# Antibody Fv variants against a bacterial SUI1 domain-containing protein

Target, a bacterial SUI1 domain-containing protein: MSKGDIIYSSDGSGKNIAKKKKKASYADIVPSETTLKLRIEKKGRGGKSVTVVFELPENPEYFKKLSKSLKSLCGTGGSFKDNQIEIQGDQREKIRPHLEKLGFIVKG

Starting Fv, with VH and VL each numbered sequentially: VH: EVQLVESGGGLVQPGGSLRLSCAASGFSFSKYDMNWVRQAPGKGLEWVSWIDEFGDFTYYADSVKGRFTISRDNAKNSLSLQMNSLRDEDTAVYYCARLPARYEPSKSDVWGQGTTVTVSS VL: DIQMTQSPSSVSASVGDRVTITCRASQGINNKVAWYQQKPGKAPKFLIYAADKLHSGVPSRFSGSGSGTDFTLTISSLQPEDFATYYCLQYDRYPNTFGGGTKVEIK

Structure prediction before any mutation:
């Protein structure tokens, strides 16, 4: 048995290929050809506002990055889940111009 | 005083690389998107690249896409342009600029003095 | 990409003349058009934003207009310091694009 041969040959392009195979291939986002929608949701019995960016094209890597940028822009919490971005509060006045600056068509 | 100061220009052979820098002062750099604009000798202005205020999103002119990389370091108030695979047609004065924003136009458009890049055999 | 076709490429004019420079966008855009003046060896100087809004400190003889695809810069009475090259910029969409420039020369 060649017990030492496999340990760290690290010429294992197979291992790197396996990692790359888990990465889904999504279409590039072209903002000028993309419409994003905004709405306000009221959460819970207190009616706290959440700004939702929805009808996102499927590209989780892109929209996770956008979610991070919107949280930074608004100085508040948020999440990317179920292919939607949620930002705490009614942040439409900050989010709309920012999305338009990035080149998106924005409705809502 | 609001200032943008470019550096890093020079003479380089075709296929070579060069990194331009732009030092910003006198304004809150991290609140503004930034641009590179170039002008070949005797020619007009050409927009080269843009980066958003957070450094998360970029755009490039088709003529430089895949060869140039814009980046920023907001902690250092600096903008950079990494230029790879340089060609004769990349010879120009390169300006660091704060241009009008699409939604909230800046009232104080700001340009540096430019740094010269010469690509020559 | 939005192409900005600027015309004329040059114009010879006298002090006091009215000068009109146009930019035509290859497709309809919003009013996100800026105008710049550039003198040799200098960075461009900001004149007009949002197609028709005068930047602070710019003389009132400069004006901008237009919508859709057609935009103009007008100098109502040319002064000696206005001999320069003028550029439009569309910043409605990325990539942003400049017009080819219009050189205004003394006759």
């Amino acid at each position: 048995m060649s017990k030492g041969d496999i340990i760290y040959s690290s010429d294992g392009s197979g291992k790197n290929i396996a990692k790359k195979k888990k990465k889904a291939s999504y279409a590039d986002i072209v903002p000028s050809e993309t419409t994003l929608k905004l709405r306000i949701e009221k959460k819970g019995r207190g009616g706290k506002s959440v700004t939702v960016v929805f009808e996102l094209p499927e590209n989780p890597e892109y929209f996770k990055k956008l979610s991070k940028s919107l949280k930074s822009l608004c100085g508040t919490g948020g999440s990317f889940k179920d292919n939607q971005i949620e930002i705490q509060g009614d942040q439409r006045e900050k989010i709309r111009p920012h999305l338009e600056k990035l080149g998106f068509i924005v409705k809502g | 005083e609001v200032q943008l100061v470019e550096s890093g220009g020079g003479l380089v052979q075709p296929g070579g690389s060069l990194r331009l820098s732009c030092a910003a002062s006198g304004f809150s750099f991290s609140k503004y998107d930034m641009n590179w604009v170039r002008q070949a000798p005797g020619k007009g202005l050409e927009w080269v690249s843009w980066i958003d205020e957070f450094g998360d999103f970029t755009y490039y002119a088709d003529s430089v896409k895949g060869r140039f990389t814009i980046s920023r370091d907001n902690a250092k108030n600096s903008l950079s342009l990494q230029m790879n695979s340089l060609r004769d047609e990349d010879t120009a004065v390169y300006y660091c600029a704060r241009l009008p924003a699409r939604y909230e136009p800046s009232k104080s458009d700001v340009w540096g003095q430019g740094t010269t890049v010469t690509v020559s055999s | 990409d939005i192409q900005m076709t600027q015309s004329p490429s040059s114009v010879s004019a006298s002090v006091g003349d009215r000068v009109t420079i146009t930019c035509r966008a290859s497709q309809g855009i919003n009013n996100k058009v800026a105008w710049y003046q550039q003198k040799p060896g200098k960075a461009p100087k900001f004149l007009i934003y949002a197609a028709d809004k005068l930047h602070s400190g710019v003389p009132s003889r400069f004006s901008g207009s237009g919508s859709g695809t057609d935009f103009t810069l007008t100098i109502s009475s040319l002064q000696p310091e206005d001999f320069a090259t003028y550029y439009c910029l569309q910043y409605d969409r990325y990539p942003n694009t400049f017009g080819g420039g219009t050189k205004v020369e003394i006759k």

All structures and binding effects described here are computed predictions rather than measurements.

## The VH loops facing the target

What would you expect VH Tyr59Arg to do to binding strength, if anything?

Prediction: Probably weaken it. In the parent sequence, meaning the best design so far, this CDR-H2 tyrosine rests against target Pro31 and hydrogen-bonds to the backbone of target Leu102. With arginine, the Fv cannot be placed reliably. A flexible, charged side chain may be a poor substitute for a rigid ring tipped with a hydroxyl.

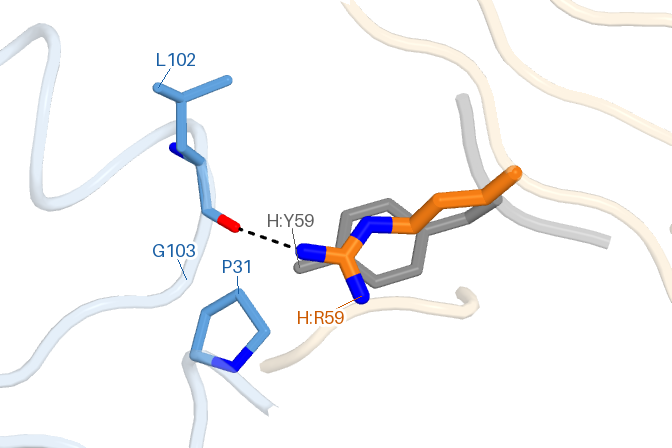
VH Tyr59Arg, with the old side chain in gray, the new one in orange and target Pro31, Leu102 and Gly103 in blue. Dashes in these pictures mark polar contacts in a single prediction; the discussion ignores those that don't recur across predictions.

How does VH Arg102Leu compare with the parent sequence?

Prediction: It probably underperforms by a wide margin. The CDR-H3 arginine only grazes target Glu100, and the leucine variant has no dependable pose. Losing a positive charge near that glutamate may matter, but so light a contact does not explain the size of the drop.

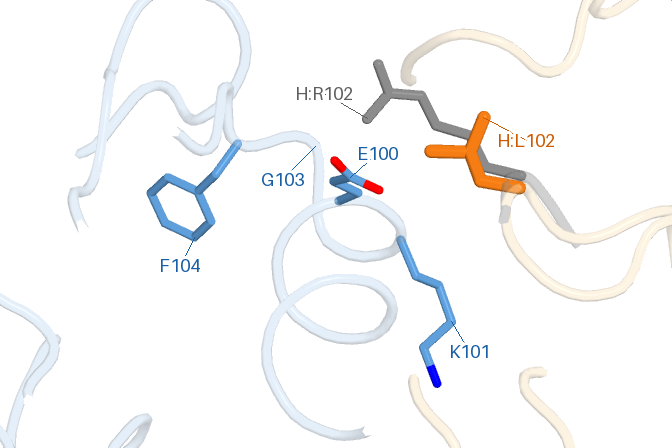
VH Arg102Leu laid onto the parent pose, with target Glu100, Lys101, Gly103 and Phe104.

True or false: the variant combining VH Phe57Asn and VH Tyr103Ile binds less tightly than the parent sequence?

Prediction: True, it is expected to bind far less tightly. VH Phe57 in CDR-H2 nestles among target Tyr62, Lys65, Leu66 and Leu102, while VH Tyr103 in CDR-H3 lies against target Pro97 and Glu100. The variant's placement is uncertain. Small, polar asparagine seems ill suited to the largely hydrophobic patch, but either swap could be responsible.

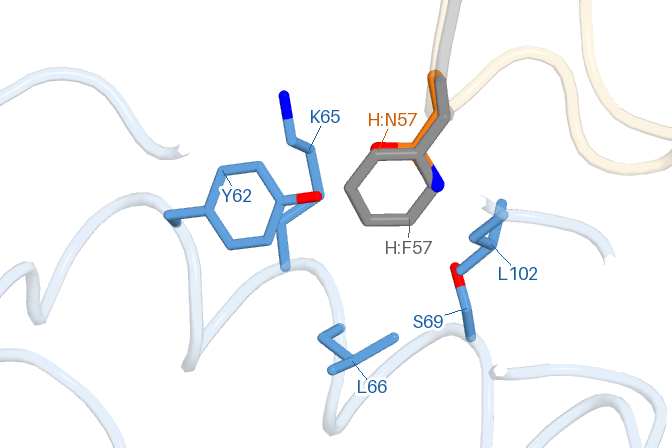
VH Phe57Asn laid onto the parent pose, with target Tyr62, Lys65, Leu66, Ser69 and Leu102.

## CDR-H2 along the target helices

Put plainly, does VH Asp56Gly help or harm binding?

Prediction: It is expected to harm it. The aspartate leans on target Lys65, forms a salt bridge with target Lys68 and hydrogen-bonds to target Ser69. Glycine has no side chain to offer them and may also loosen the loop. No trustworthy pose emerges.

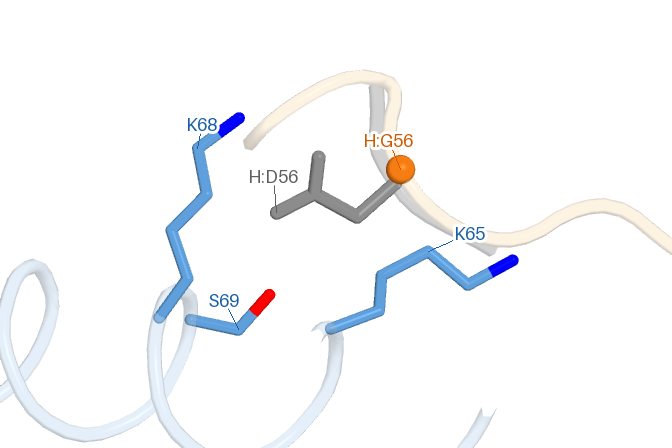
VH Asp56Gly laid onto the parent pose, with target Lys65, Lys68 and Ser69.

How does VH Tyr59Met alter recognition of the target?

Prediction: Modelled recognition worsens sharply, leaving the binding geometry unresolved. Methionine is hydrophobic but has neither a ring nor a hydroxyl, so it probably cannot reproduce tyrosine's fit against target Pro31 or its bond to the target Leu102 backbone.

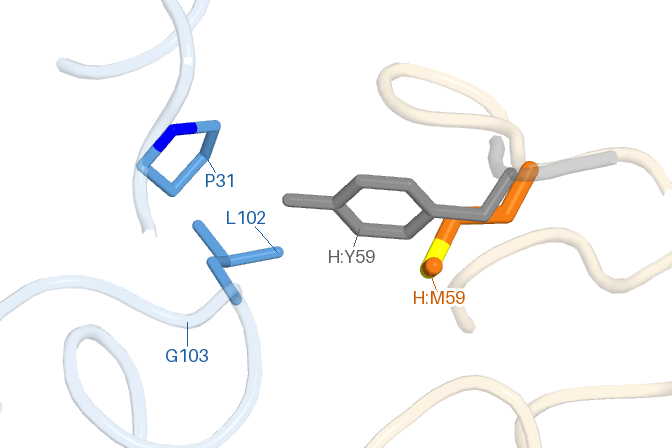
VH Tyr59Met with target Pro31, Leu102 and Gly103.

Is the VH Phe54Asn variant a stronger binder than the parent sequence?

Prediction: No, probably weaker. The phenylalanine sits against target Ser69, Ser72, Leu73 and His98, all in helices. Asparagine is likely too small and polar to cover that surface, although the variant's pose is too uncertain to show its contacts.

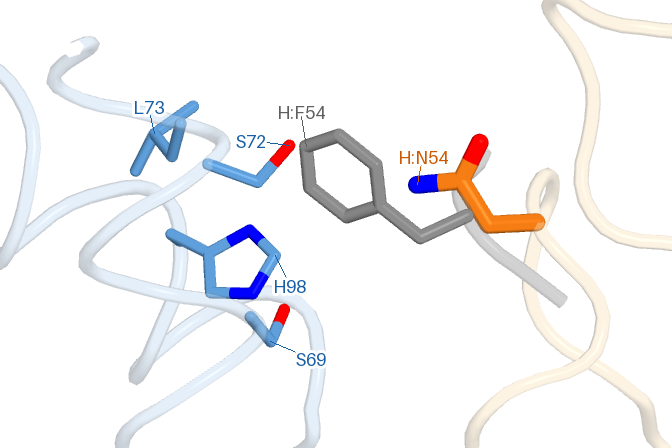
VH Phe54Asn with target Ser69, Ser72, Leu73 and His98.

What effect, if any, would you expect VH Asp56Ala to have on binding strength?

Prediction: Probably strengthen it, and the swap joins the parent sequence. Alanine gives up the salt bridge to target Lys68 and the hydrogen bond to target Ser69, and only brushes target Lys65 and Ser69, so the contacts do not explain the gain. Perhaps it avoids the cost of stripping water from a charge while keeping the loop firmer than glycine does.

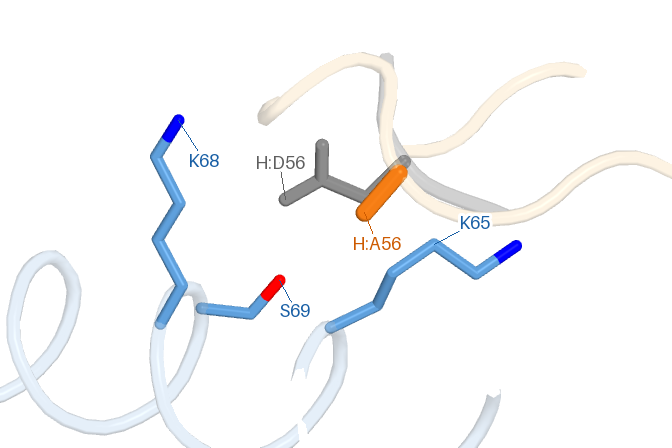
VH Asp56Ala with target Lys65, Lys68 and Ser69.

## Around target Pro97 to Leu102

How does VH Tyr103Lys measure up to the parent sequence?

Prediction: It probably underperforms. In the current parent, the tyrosine lies against target Glu100 and Lys101, whereas lysine meets target Pro97 instead. The lost packing may contribute, as may a new positive charge near target Lys101.

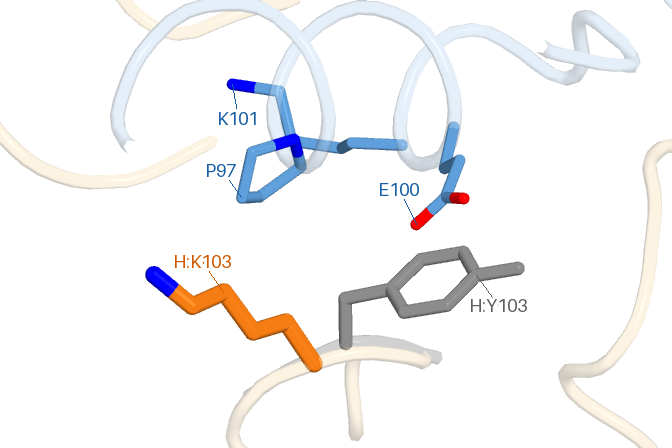
VH Tyr103Lys with target Pro97, Glu100 and Lys101.

True or false: the VH Asp33Gln variant binds less tightly than the parent sequence?

Prediction: True, computed binding is much weaker. This CDR-H1 aspartate presses against target Lys101 and forms a salt bridge with it. Glutamine is longer and neutral, and the variant finds no convincing pose, which suggests that the charge pair is an anchor.

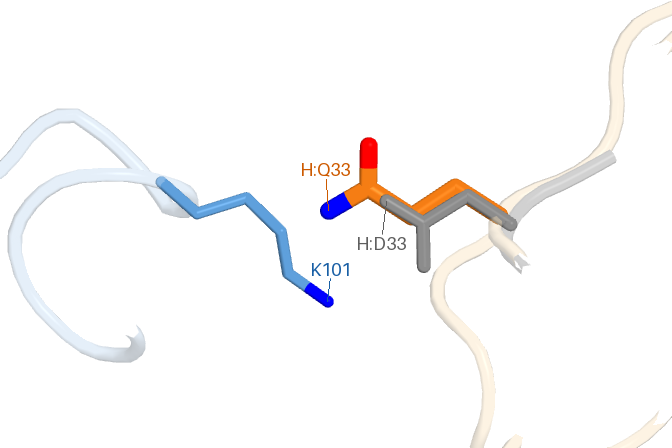
VH Asp33Gln laid onto the parent pose, with target Lys101.

Does VH Tyr59Leu help binding or harm it?

Prediction: It likely harms it. Tyrosine's hydrogen bond to the target Leu102 backbone disappears, the Fv shifts, and leucine settles against target Ile6. Arginine, methionine and leucine all fall short here, pointing to a preference for tyrosine's combination of shape and hydrogen bonding.

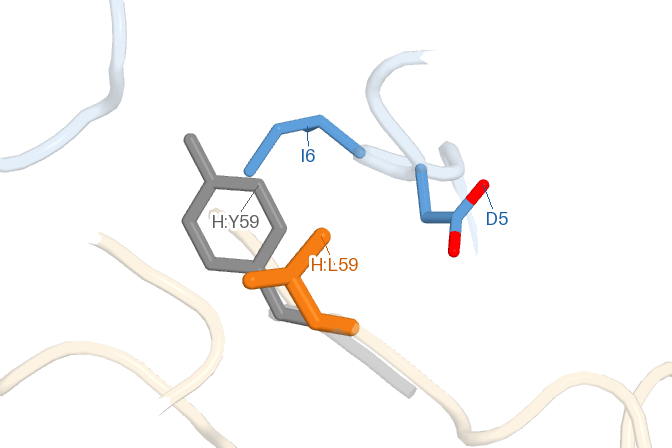
VH Tyr59Leu, with the parent laid onto the new pose beside target Asp5 and Ile6.

How do VH Ser28Thr and VH Tyr103Ser together alter recognition?

Prediction: Modelled recognition improves, and both swaps are carried forward. VH Ser103 trades tyrosine's packing against target Glu100 and Lys101 for contact with target Pro97 and a hydrogen bond to its backbone, which a short hydroxyl side chain may reach neatly. VH position 28, in CDR-H1, makes no lasting target contact with either residue. The new bond is a plausible cause, but neither swap is tested alone.

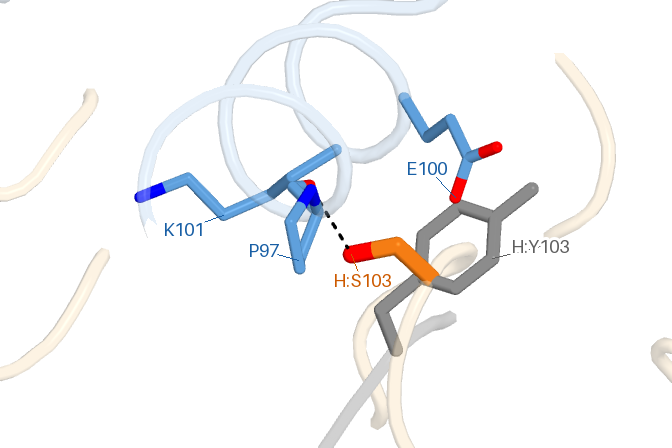
VH Tyr103Ser with target Pro97, Glu100 and Lys101.

## Across the VH and VL surface

Is the variant with VH Thr28Ser and VH Ala56Gly a stronger binder than the parent sequence?

Prediction: No, it is expected to be far weaker. VH Ala56 now both touches target Lys65 and makes a backbone hydrogen bond to it; glycine keeps only the bond. VH position 28 still has no consistent contact. The earlier glycine result makes the missing methyl group a likely factor, though an indirect effect of losing threonine remains possible.

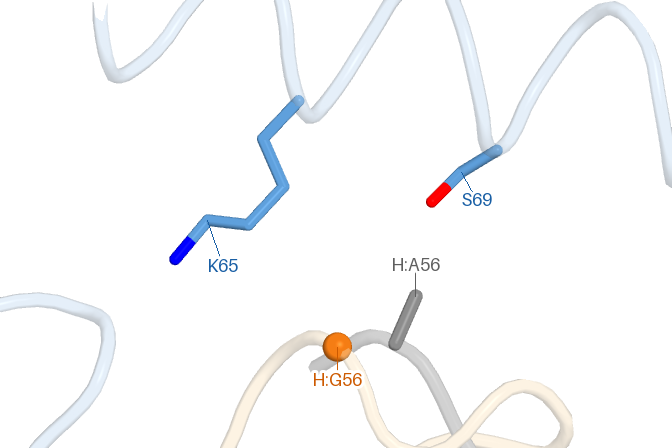
VH Ala56Gly with target Lys65 and Ser69.

What would you expect from VL Tyr94Trp in terms of binding strength?

Prediction: Probably stronger binding, so this variant becomes the parent sequence. The CDR-L3 tyrosine merely skims target Lys101 and Leu102, while tryptophan hydrogen-bonds to the backbone of target Lys101. Its indole NH may be better placed for that bond than tyrosine's hydroxyl.

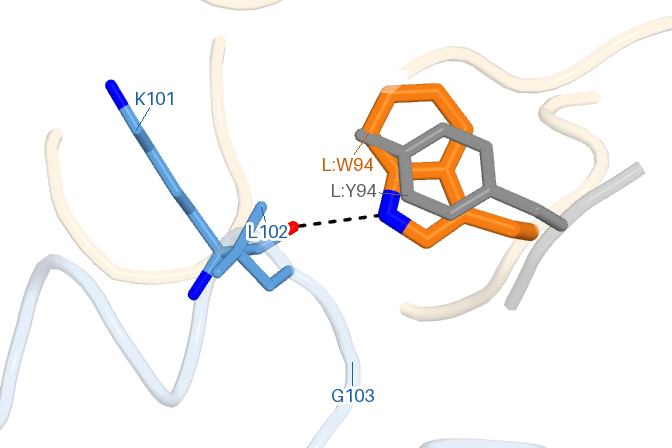
VL Tyr94Trp with target Lys101, Leu102 and Gly103.

How does VH Asp33Tyr combined with VL Trp94Met fare against the parent sequence?

Prediction: It probably underperforms badly. Both original residues hold target Lys101, the aspartate by its charged side chain and the tryptophan by its backbone. Tyrosine cannot form the salt bridge, methionine has no side-chain hydrogen-bond donor, and the complex is poorly defined. The two effects cannot be separated.

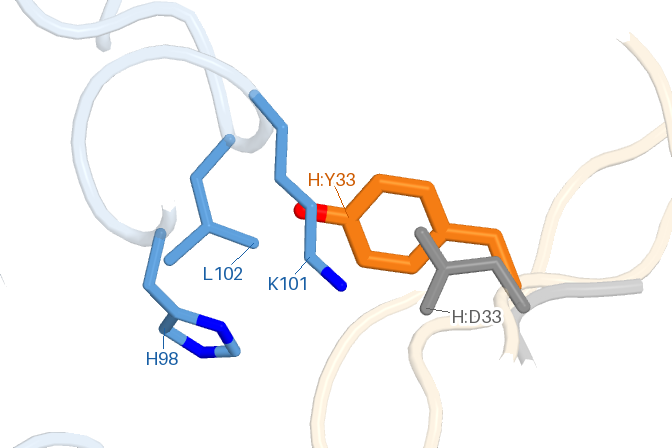
VH Asp33Tyr laid onto the parent pose, with target His98, Lys101 and Leu102.

True or false: the variant with VH Phe54Tyr and VH Ser103Lys binds less tightly than the parent sequence?

Prediction: True, modelled binding falls steeply, with no reliable pose. An added hydroxyl may crowd the phenylalanine's site among target Ser69, Ser72, Leu73 and His98, and lysine may forfeit serine's bond to the target Pro97 backbone. Since lysine is already unfavorable at VH position 103, the tyrosine's share is unclear.

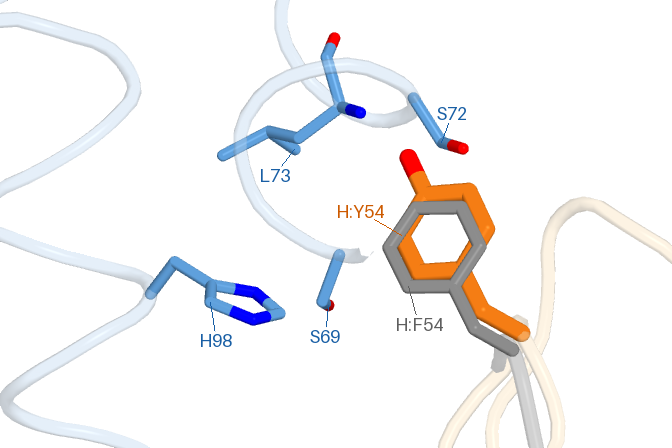
VH Phe54Tyr with target Ser69, Ser72, Leu73 and His98.

In plain terms, does VL Arg93Lys help or harm binding?

Prediction: Neither, really; computed binding is about the same, and the parent keeps its arginine. Neither residue at this CDR-L3 position engages the target steadily, and the charge is conserved. Elsewhere, a hydrogen bond from VH Arg102 to the target Glu100 backbone is lost without evident cost.

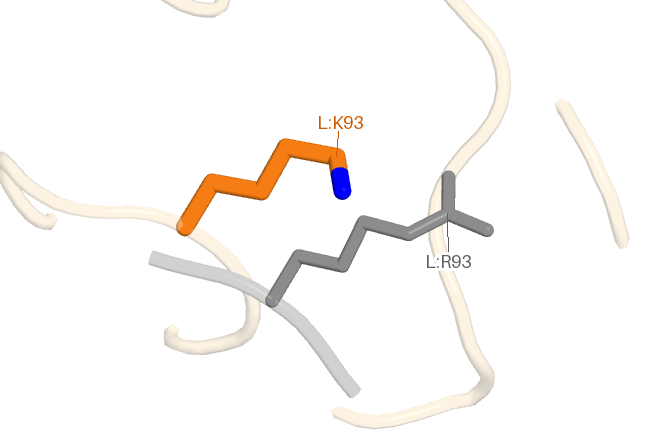
VL Arg93Lys, with no target residue near enough to draw.

How does VH Phe57Asp change the way the Fv recognises the target?

Prediction: Modelled recognition worsens greatly, and no credible bound arrangement appears. Aspartate replaces a ring lodged among target Tyr62, Lys65, Leu66 and Leu102. Even with a lysine nearby, burying a charge beside two leucines is probably costly, consistent with the earlier variant carrying asparagine here.

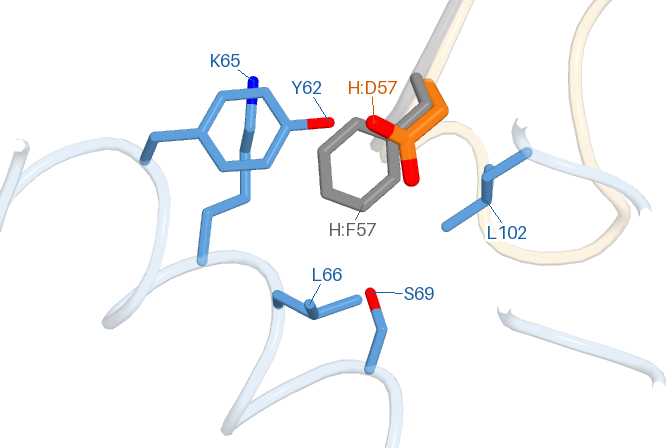
VH Phe57Asp laid onto the parent pose, with target Tyr62, Lys65, Leu66, Ser69 and Leu102.

## The whole interface

The best design carries VH Ser28Thr, VH Asp56Ala, VH Tyr103Ser and VL Tyr94Trp. It is predicted to bind far better than the starting Fv, with a confidently modelled interface.

Final Fv: VH: EVQLVESGGGLVQPGGSLRLSCAASGFTFSKYDMNWVRQAPGKGLEWVSWIDEFGAFTYYADSVKGRFTISRDNAKNSLSLQMNSLRDEDTAVYYCARLPARSEPSKSDVWGQGTTVTVSS VL: DIQMTQSPSSVSASVGDRVTITCRASQGINNKVAWYQQKPGKAPKFLIYAADKLHSGVPSRFSGSGSGTDFTLTISSLQPEDFATYYCLQYDRWPNTFGGGTKVEIK

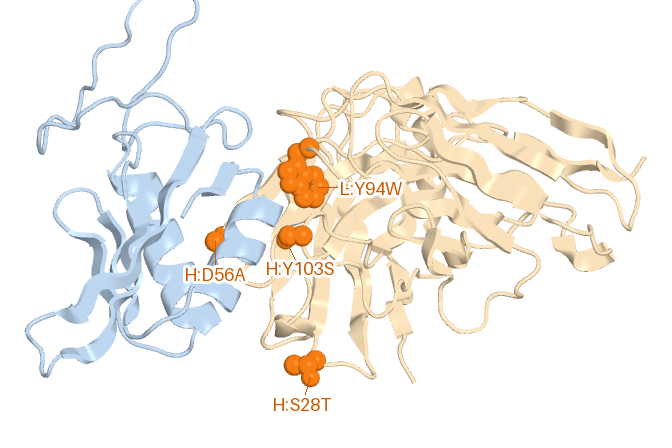
The final complex, with the target in pale blue, the Fv in pale orange and side chains that differ from the start as orange spheres.

The predictions favor an aromatic CDR-H2 against the target's helices. VH Phe54 covers the patch around target Leu73 and His98, and VH Phe57 the one around target Tyr62 and Leu66. VH Trp50, Phe57 and Tyr59 converge on target Leu102, with the tyrosine also bonding to its backbone. At VH position 56, alanine is preferred to both aspartate and glycine.

They also favor acidic partners for target Lys101, supplied by VH Asp33 and Glu53, although VH Glu53, like VH Trp50, is never varied. VH Ser103, VH Arg102 and VL Trp94 add hydrogen bonds to the backbones of target Pro97, Glu100 and Lys101, respectively. The serine's benefit is seen only alongside VH Thr28.

On these predictions, the swaps to avoid are small polar or charged residues in place of VH Phe54 or Phe57, non-aromatic replacements for VH Tyr59, neutral replacements for VH Asp33 or Arg102, glycine at VH position 56 and lysine at VH position 103.